Side-chain replacements in a minibinder against a DUF4411 family protein

The target was a DUF4411 family protein from Betaproteobacteria: MTTIYCIDTSAVIDAGERYYPIDIFPAFWDKLDGLIQDGRLKAPQTLIDELEAKDDAWRAWVYERREQMIWAIDESIQEALSKVMPVYAGVVTNLDSIKGDPFFVAAAMAKGATLITSEKPRKGNVKIPRICDSLGVAWSPMLDVVRFERWRF

The starting design was a 68-residue minibinder: MKKIYIYRMPSGQLAMLEIENGKKKVYIFDPKKNKWLEVKDPLLLEFMAYYLMNLIKKYGPEVEIIIQ

The predicted pose of the binder on its target:
Amino acid sequence: MTTIYCIDTSAVIDAGERYYPIDIFPAFWDKLDGLIQDGRLKAPQTLIDELEAKDDAWRAWVYERREQMIWAIDESIQEALSKVMPVYAGVVTNLDSIKGDPFFVAAAMAKGATLITSEKPRKGNVKIPRICDSLGVAWSPMLDVVRFERWRF
Amino acid sequence: MKKIYIYRMPSGQLAMLEIENGKKKVYIFDPKKNKWLEVKDPLLLEFMAYYLMNLIKKYGPEVEIIIQ
Repeated sequence: MTTIYCIDTSAVIDAGERYYPIDIFPAFWDKLDGLIQDGRLKAPQTLIDELEAKDDAWRAWVYERREQMIWAIDESIQEALSKVMPVYAGVVTNLDSIKGDPFFVAAAMAKGATLITSEKPRKGNVKIPRICDSLGVAWSPMLDVVRFERWRF
Repeated sequence: MKKIYIYRMPSGQLAMLEIENGKKKVYIFDPKKNKWLEVKDPLLLEFMAYYLMNLIKKYGPEVEIIIQ
């Protein structure tokens, strides 16, 4: 089985700003590009909306690939959102606090993708890993993806 | 007063937010079916209306229509 990934905003920012700066590790971004070209790395529109318009190389790299990389909201994602939102409503008092997180979880659910996130599962938090666990949606930190795909730089 | 906002998502997909007398409706354009699909689930509608309003406030809509 070929794994399909959905990447969230936290994982992209962590890669670009912390662990794999594109000027130092262009090979990492070449590996991500390979997944994108194979249709194996995608994201809902929320990714672009949350990255903000800043003039740096890795944001430009992501923006240039948006047509290949972004899932449109289709009926399957809307159906998944209807399953995801009650879980959030059960644990938050203000929908503002979750921003676009439901789109990432729903897209991963609808498309059978593993959600790549840098967020940590913590007792009592409403972050993506805990919500994914509640819904049976697979998730992974970026380093696990690097190991699984056997990337070398 | 009725306000209609059309927002173009990064994927190119269009969303519509309609506000009339404080009541909100959200539609997503399905290019395969060539039609607007209404978001009818109340909880999803609340979330999507809030999310779209924030995006429109931050980046501006592609189209704004005001009907008195």

The site was largely helical. The binder's helix laid Leu43, Leu44, Phe47, Met48 and Tyr51 against a hydrophobic surface that included target Leu81, Met85, Pro86, Ala89, Pro102 and Phe103. Alongside, the binder's first two strands and their connecting loop met target Gln45, Ile48, Asp49 and Ile73. All structures, and whether each change helped or hurt binding, were computed predictions that no experiment checked.

The first step made D41E in a binder loop, where the aspartate only grazed target Ser82. Predicted affinity was essentially unchanged, and the starting design remained the incumbent, the best so far. Glutamate grazed the same serine, so its extra length apparently found nothing useful.

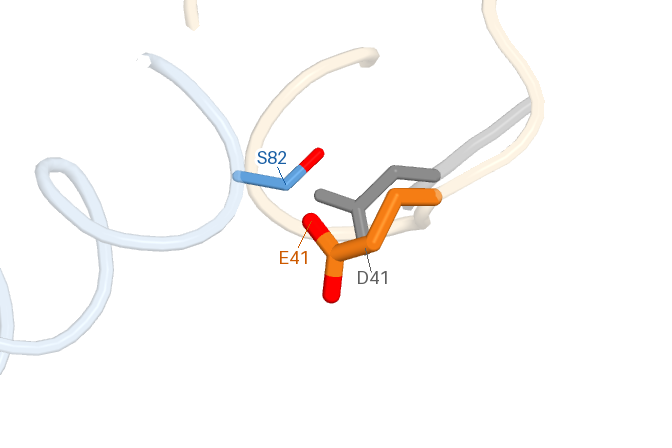
D41E beside target Ser82, with the old side chain gray, the new one orange and target residues blue. These views use one predicted model apiece and draw its polar contacts as dashes; a bond that most other predictions lack is treated as absent in the text.

The next step paired P10R with N54R. Binder Pro10 had rested on target Gln45, Ile48 and Asp49, while Asn54, in the binder's helix, had no lasting partner. The pair outperformed the incumbent in silico and was carried forward. Arg10 packed against target Ile48, hydrogen-bonded to the backbone of Ile48 and Leu51, and used its own backbone to bond to Asp49. Arg54 lay against target Lys99. The new hydrogen bonds offered the likelier explanation, though neither replacement was tested alone.

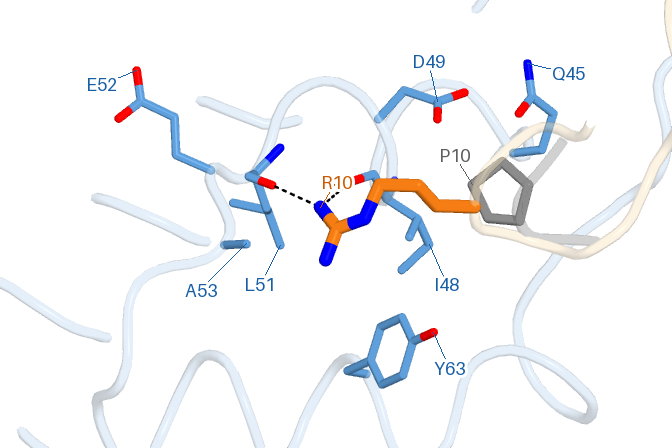
P10R among target Gln45, Ile48, Asp49 and Leu51.

Then came M9P and K58Q. Met9, on the binder's first strand, had packed against target Gln45 and Ile73, and Lys58 in the helix had just reached target Glu52. The calculation disfavored the pair, which was dropped. Pro9 merely brushed target Gln45 and Asp49, and Gln58 held no contact, although binder Ser11 gained a hydrogen bond to Gln45. Lost packing was a plausible cause, and proline, lacking a backbone NH, often sits poorly in a strand.

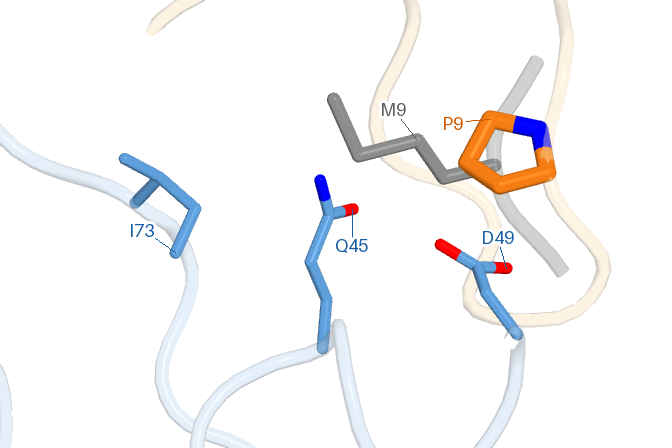
M9P with target Gln45, Asp49 and Ile73.

Y59L changed a tyrosine in the binder's helix that lightly touched target Asp49. Predicted affinity decreased, so the tyrosine stayed. Leucine made no persistent contact with the target, suggesting that the ring's reach or its hydroxyl mattered more than the light contact implied.

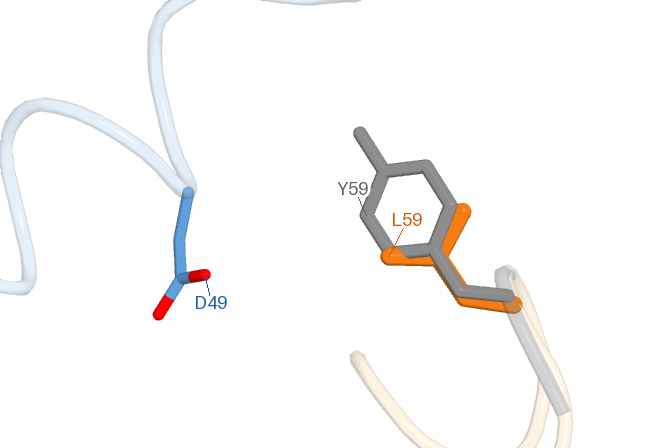
Y59L next to target Asp49.

L43E and Y51V were made together in the helix. Binder Leu43 had sat on target Met85, Pro86 and Ala89, and Tyr51 on target Thr46, Lys99, Gly100 and Phe103. The predicted effect was strongly negative, and the incumbent stood. The variant could not be placed reliably on the target. A carboxylate facing a nonpolar patch and a small valine in an aromatic ring's space could each have been costly.

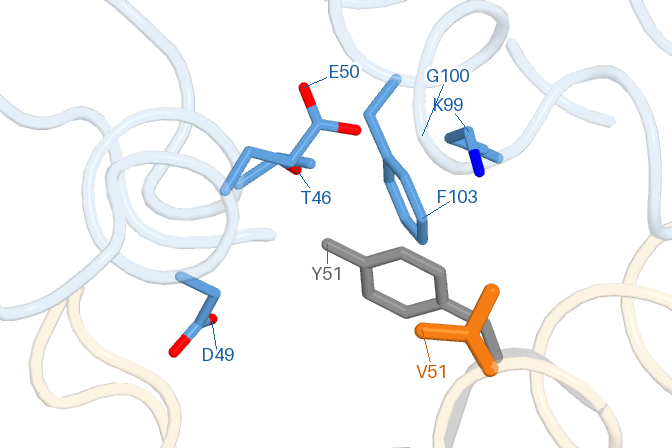
Y51V, with the variant laid onto the earlier design's pose, near target Thr46, Lys99, Gly100 and Phe103.

R54K revisited the binder arginine that lay against target Lys99. The calculation had no real preference, and arginine was retained. Lysine formed a salt bridge with target Asp96. Binder Arg10 gained packing with target Tyr63, and target Leu95 traded binder Glu46 for Tyr50. The ion pair may have been too exposed to water to yield a net benefit.

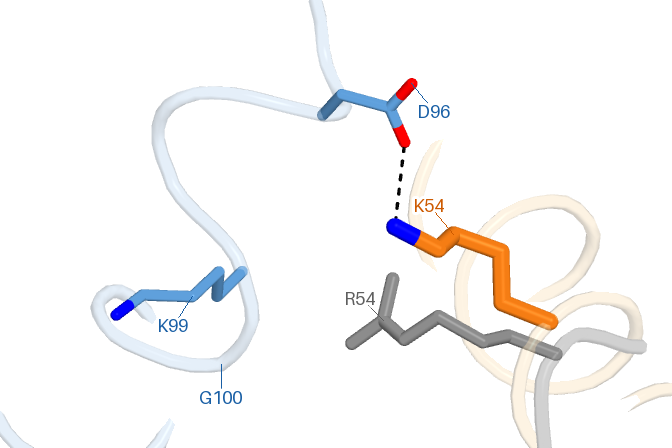
R54K with target Asp96, Lys99 and Gly100.

The following step combined Q13L and L37R. Gln13, on the binder's second strand, had packed against target Ala72 and Ile73 and hydrogen-bonded to the Ile73 backbone. Leu37, on the fourth strand, had leaned on target Glu75. This variant underperformed badly in silico and was discarded. No dependable model of the complex emerged. Leucine could not have made the glutamine's side-chain hydrogen bond, but this step alone could not assign the loss to either replacement.

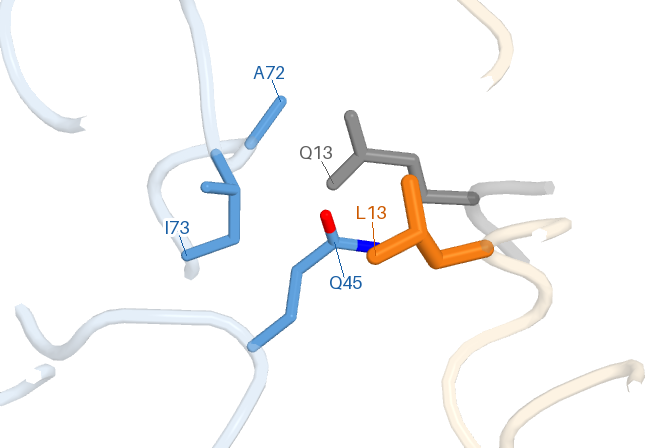
Q13L beside target Gln45, Ala72 and Ile73.

D41N and L55N altered the binder's loop aspartate, in marginal contact with target Ser82, and a helix leucine packed against target Asp49. Predicted affinity decreased sharply, and neither was kept. Asn41 still skimmed the serine, while Asn55 scarcely reached Asp49, and a hydrogen bond from binder Ser11 to target Gln45 did not compensate. The lost leucine packing seemed the likelier cause, although removing the charge at position 41, which D41E had preserved, might also have mattered.

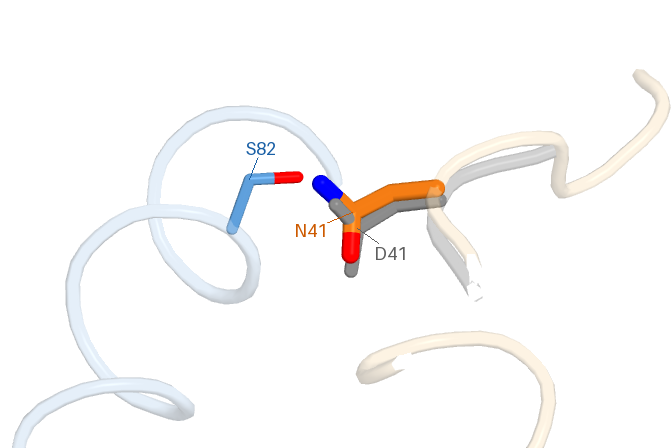
D41N next to target Ser82.

R54K was then tried with K58R, at binder helix positions that had respectively rested on target Lys99 and grazed Glu52. The predicted effect was neutral, leaving the incumbent in place. Lys54 again formed a salt bridge with target Asp96, and Arg58 both packed and paired with target Glu52. Added ion pairs once more brought no evident gain, perhaps because shedding water cost about as much as they returned.

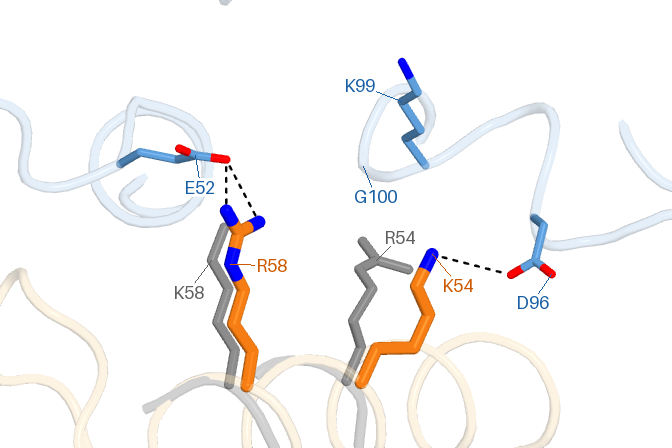
R54K and K58R with target Glu52, Asp96 and Lys99.

L37R was next made alone, replacing the strand leucine that leaned on target Glu75. It was favored by the calculation and joined P10R and N54R in the incumbent. Arginine kept the Glu75 packing and added hydrogen bonds to target Gln78 and the backbone of Ile73. Its aliphatic stem apparently did the leucine's job while its tip reached polar partners. This also pointed to Q13L, alone or in combination, as the trouble in the earlier pairing.

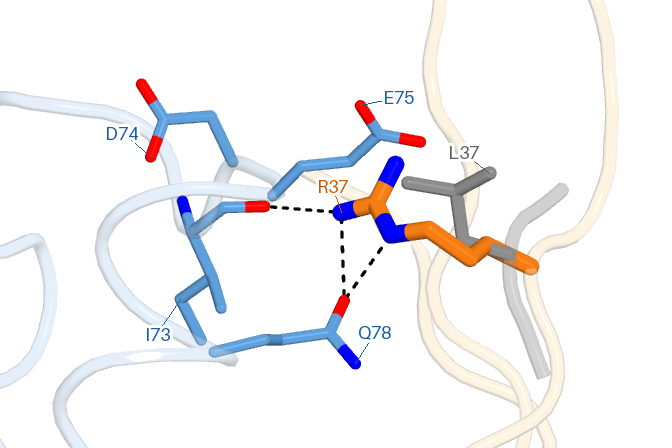
L37R among target Ile73, Asp74, Glu75 and Gln78.

R10K and L43Q followed. Binder Arg10 had packed against target Ile48 and bonded through its backbone to Asp49, while Leu43 had covered target Met85, Pro86 and Ala89. The calculation strongly disfavored the variant, and it was set aside. Lys10 kept the Ile48 contact without the hydrogen bond, and Gln43 hardly engaged its patch. Binder Glu46 and Phe47 also lost contact with target Leu95 and Lys99, respectively. Both polar residues tried at position 43 had now accompanied large losses, consistent with a need for hydrophobicity, though neither was isolated.

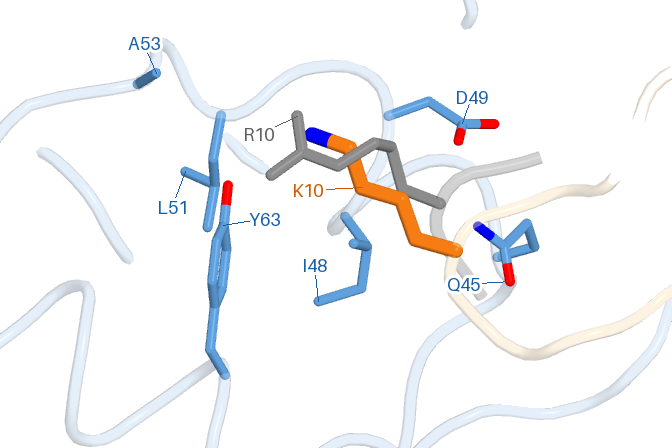
R10K with target Gln45, Ile48, Asp49 and Tyr63.

F47L replaced a phenylalanine in the binder's helix that nestled among target Met85, Ile98, Lys99, Pro102 and Phe103. Predicted affinity decreased steeply, so phenylalanine remained. The modelled complex was too uncertain to read new contacts from. Since leucine is also hydrophobic, this pocket probably depended on the size and flat shape of the ring.

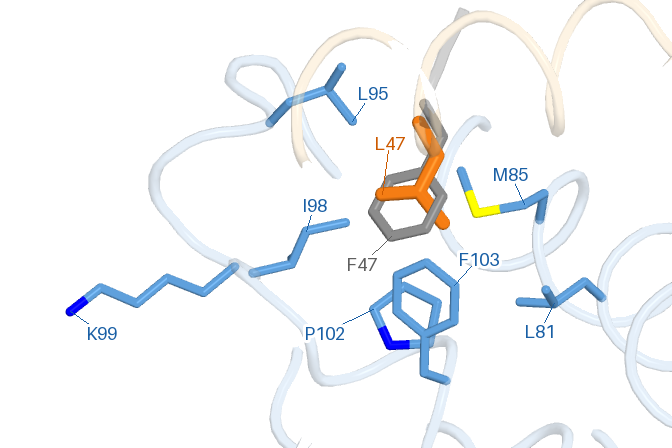
F47L among target Met85, Ile98, Lys99, Pro102 and Phe103.

Another step joined M9F to E46R. On the binder's first strand, Met9 had touched target Gln45 and Ile73, and in its helix Glu46 had touched target Leu95. The pair outperformed the incumbent by a wide margin in silico, and both were carried forward. Phe9 kept the methionine's partners and added target Thr46 and Asp49, while binder Tyr7 gained a hydrogen bond to Asp49. Arg46 had no stable partner, and some contacts elsewhere lapsed, including that of binder Phe47 with target Lys99. Fuller packing by the ring was the natural reading, and fitted the earlier loss with proline, but the charge reversal could have contributed.

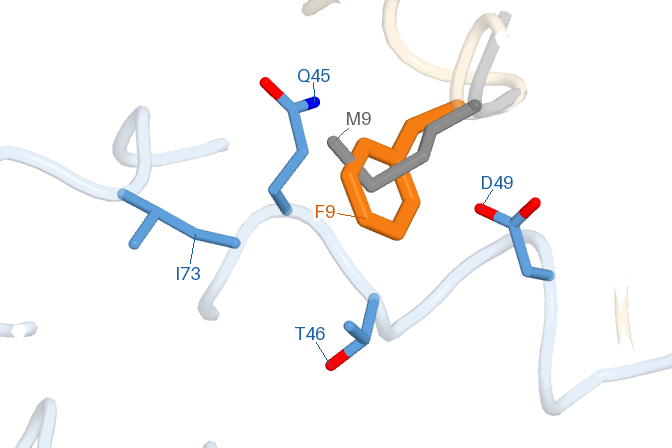
M9F with target Gln45, Thr46, Asp49 and Ile73.

R54H exchanged a binder arginine that by now only brushed target Asp96 and Lys99. The variant performed about as well as the incumbent in silico and was not adopted. Histidine held no contact with the target. With arginine, lysine and histidine all comparable, position 54 appeared to contribute little.

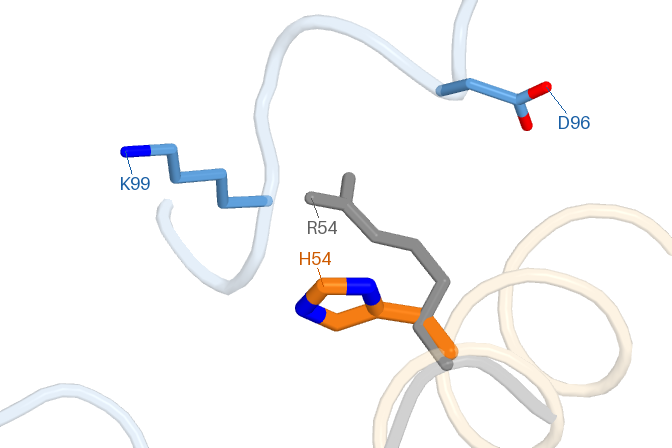
R54H near target Asp96 and Lys99.

E38W came with Y59H. Glu38, on the binder's fourth strand, had bonded through its backbone to target Gln78, and binder Tyr59 now packed against target Asp49 and hydrogen-bonded to its backbone. The predicted effect was negative, and the incumbent held. Trp38 preserved the backbone bond, but His59 lost touch with the target. Binder Tyr7 lost its bond to Asp49 and Phe9 its packing with target Thr46 and Ile73, although binder Arg10 gained contacts. As with Y59L, a shorter side chain at position 59 seemed unable to span the gap.

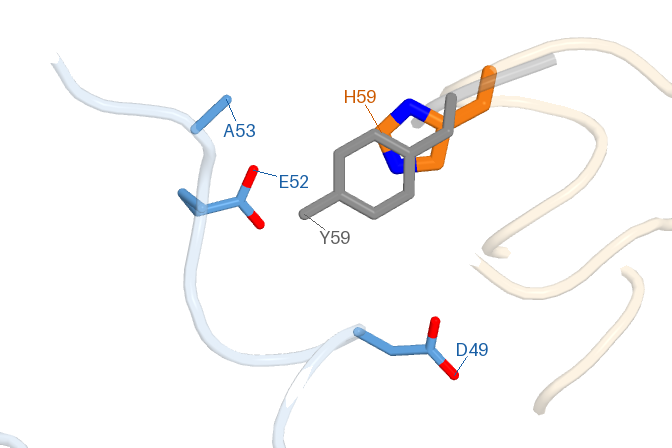
Y59H beside target Asp49, Glu52 and Ala53.

R10I and Y59K changed two binder residues that both packed and hydrogen-bonded with target Asp49, the arginine also lying on target Ile48 and Ala53. The pair was heavily disfavored by the calculation and was not kept. Lys59 reproduced the tyrosine's contacts and added a salt bridge to Asp49. Ile10, however, touched target Ile48 and Arg66, and binder Phe9 came away from target Thr46, Asp49 and Ile73. New contacts from binder Ser11 and Gln13 suggested that the hairpin had shifted to a poorer seat, which either replacement might have caused.

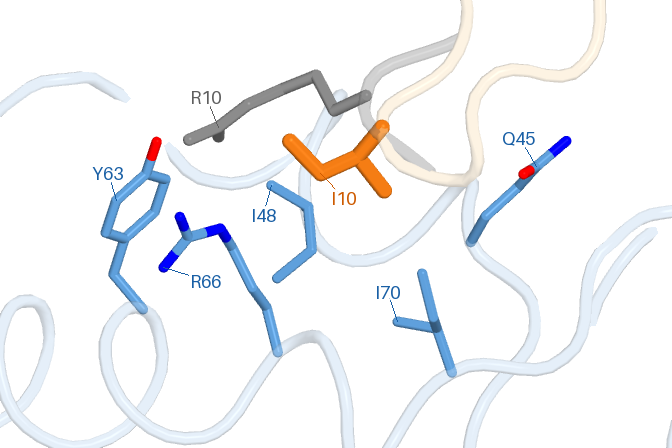
R10I, with the old binder laid onto the new pose, near target Ile48, Tyr63 and Arg66.

The best design overall carried M9F, P10R, L37R, E46R and N54R. It far outperformed the start in silico, and its interface was modelled with confidence.

Its sequence was: MKKIYIYRFRSGQLAMLEIENGKKKVYIFDPKKNKWREVKDPLLLRFMAYYLMRLIKKYGPEVEIIIQ

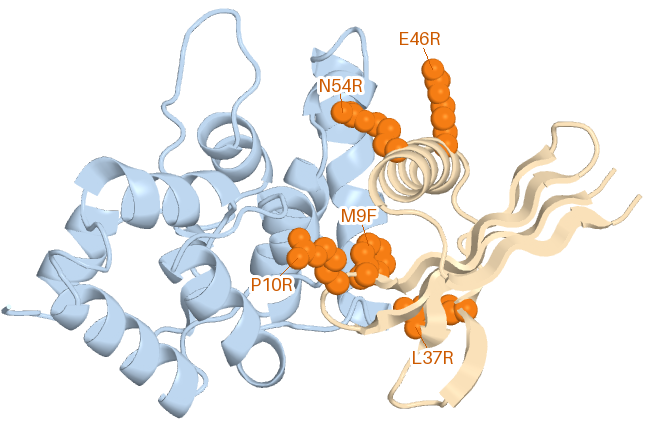
The whole final complex, with the target pale blue, the binder pale orange and side chains that differ from the start as orange spheres.

Taken together, the predictions favored a binder helix with large hydrophobic side chains facing the target. The clearest case was binder Phe47, against target Met85, Pro102 and Phe103, where even leucine fell far short. Paired replacements also supported keeping binder Leu43, Tyr51 and Leu55, and argued against polar residues in place of those leucines or a small one in place of the tyrosine.

Around target Asp49, the favored binder had an aromatic ring at position 9, arginine at 10 and tyrosine at 59, the first two supported only by paired changes. Along target Ile73 to Gln78, the calculations preferred side chains able to hydrogen-bond to the target backbone, namely binder Arg37 and, by inference, Gln13. Binder variants containing proline at 9, lysine or isoleucine at 10, leucine at 13, or leucine, histidine or lysine at 59 were all disfavored. Extra salt bridges from binder positions 54 and 58 brought no predicted benefit, whereas the gains came with fuller packing and hydrogen bonds to the target's main chain.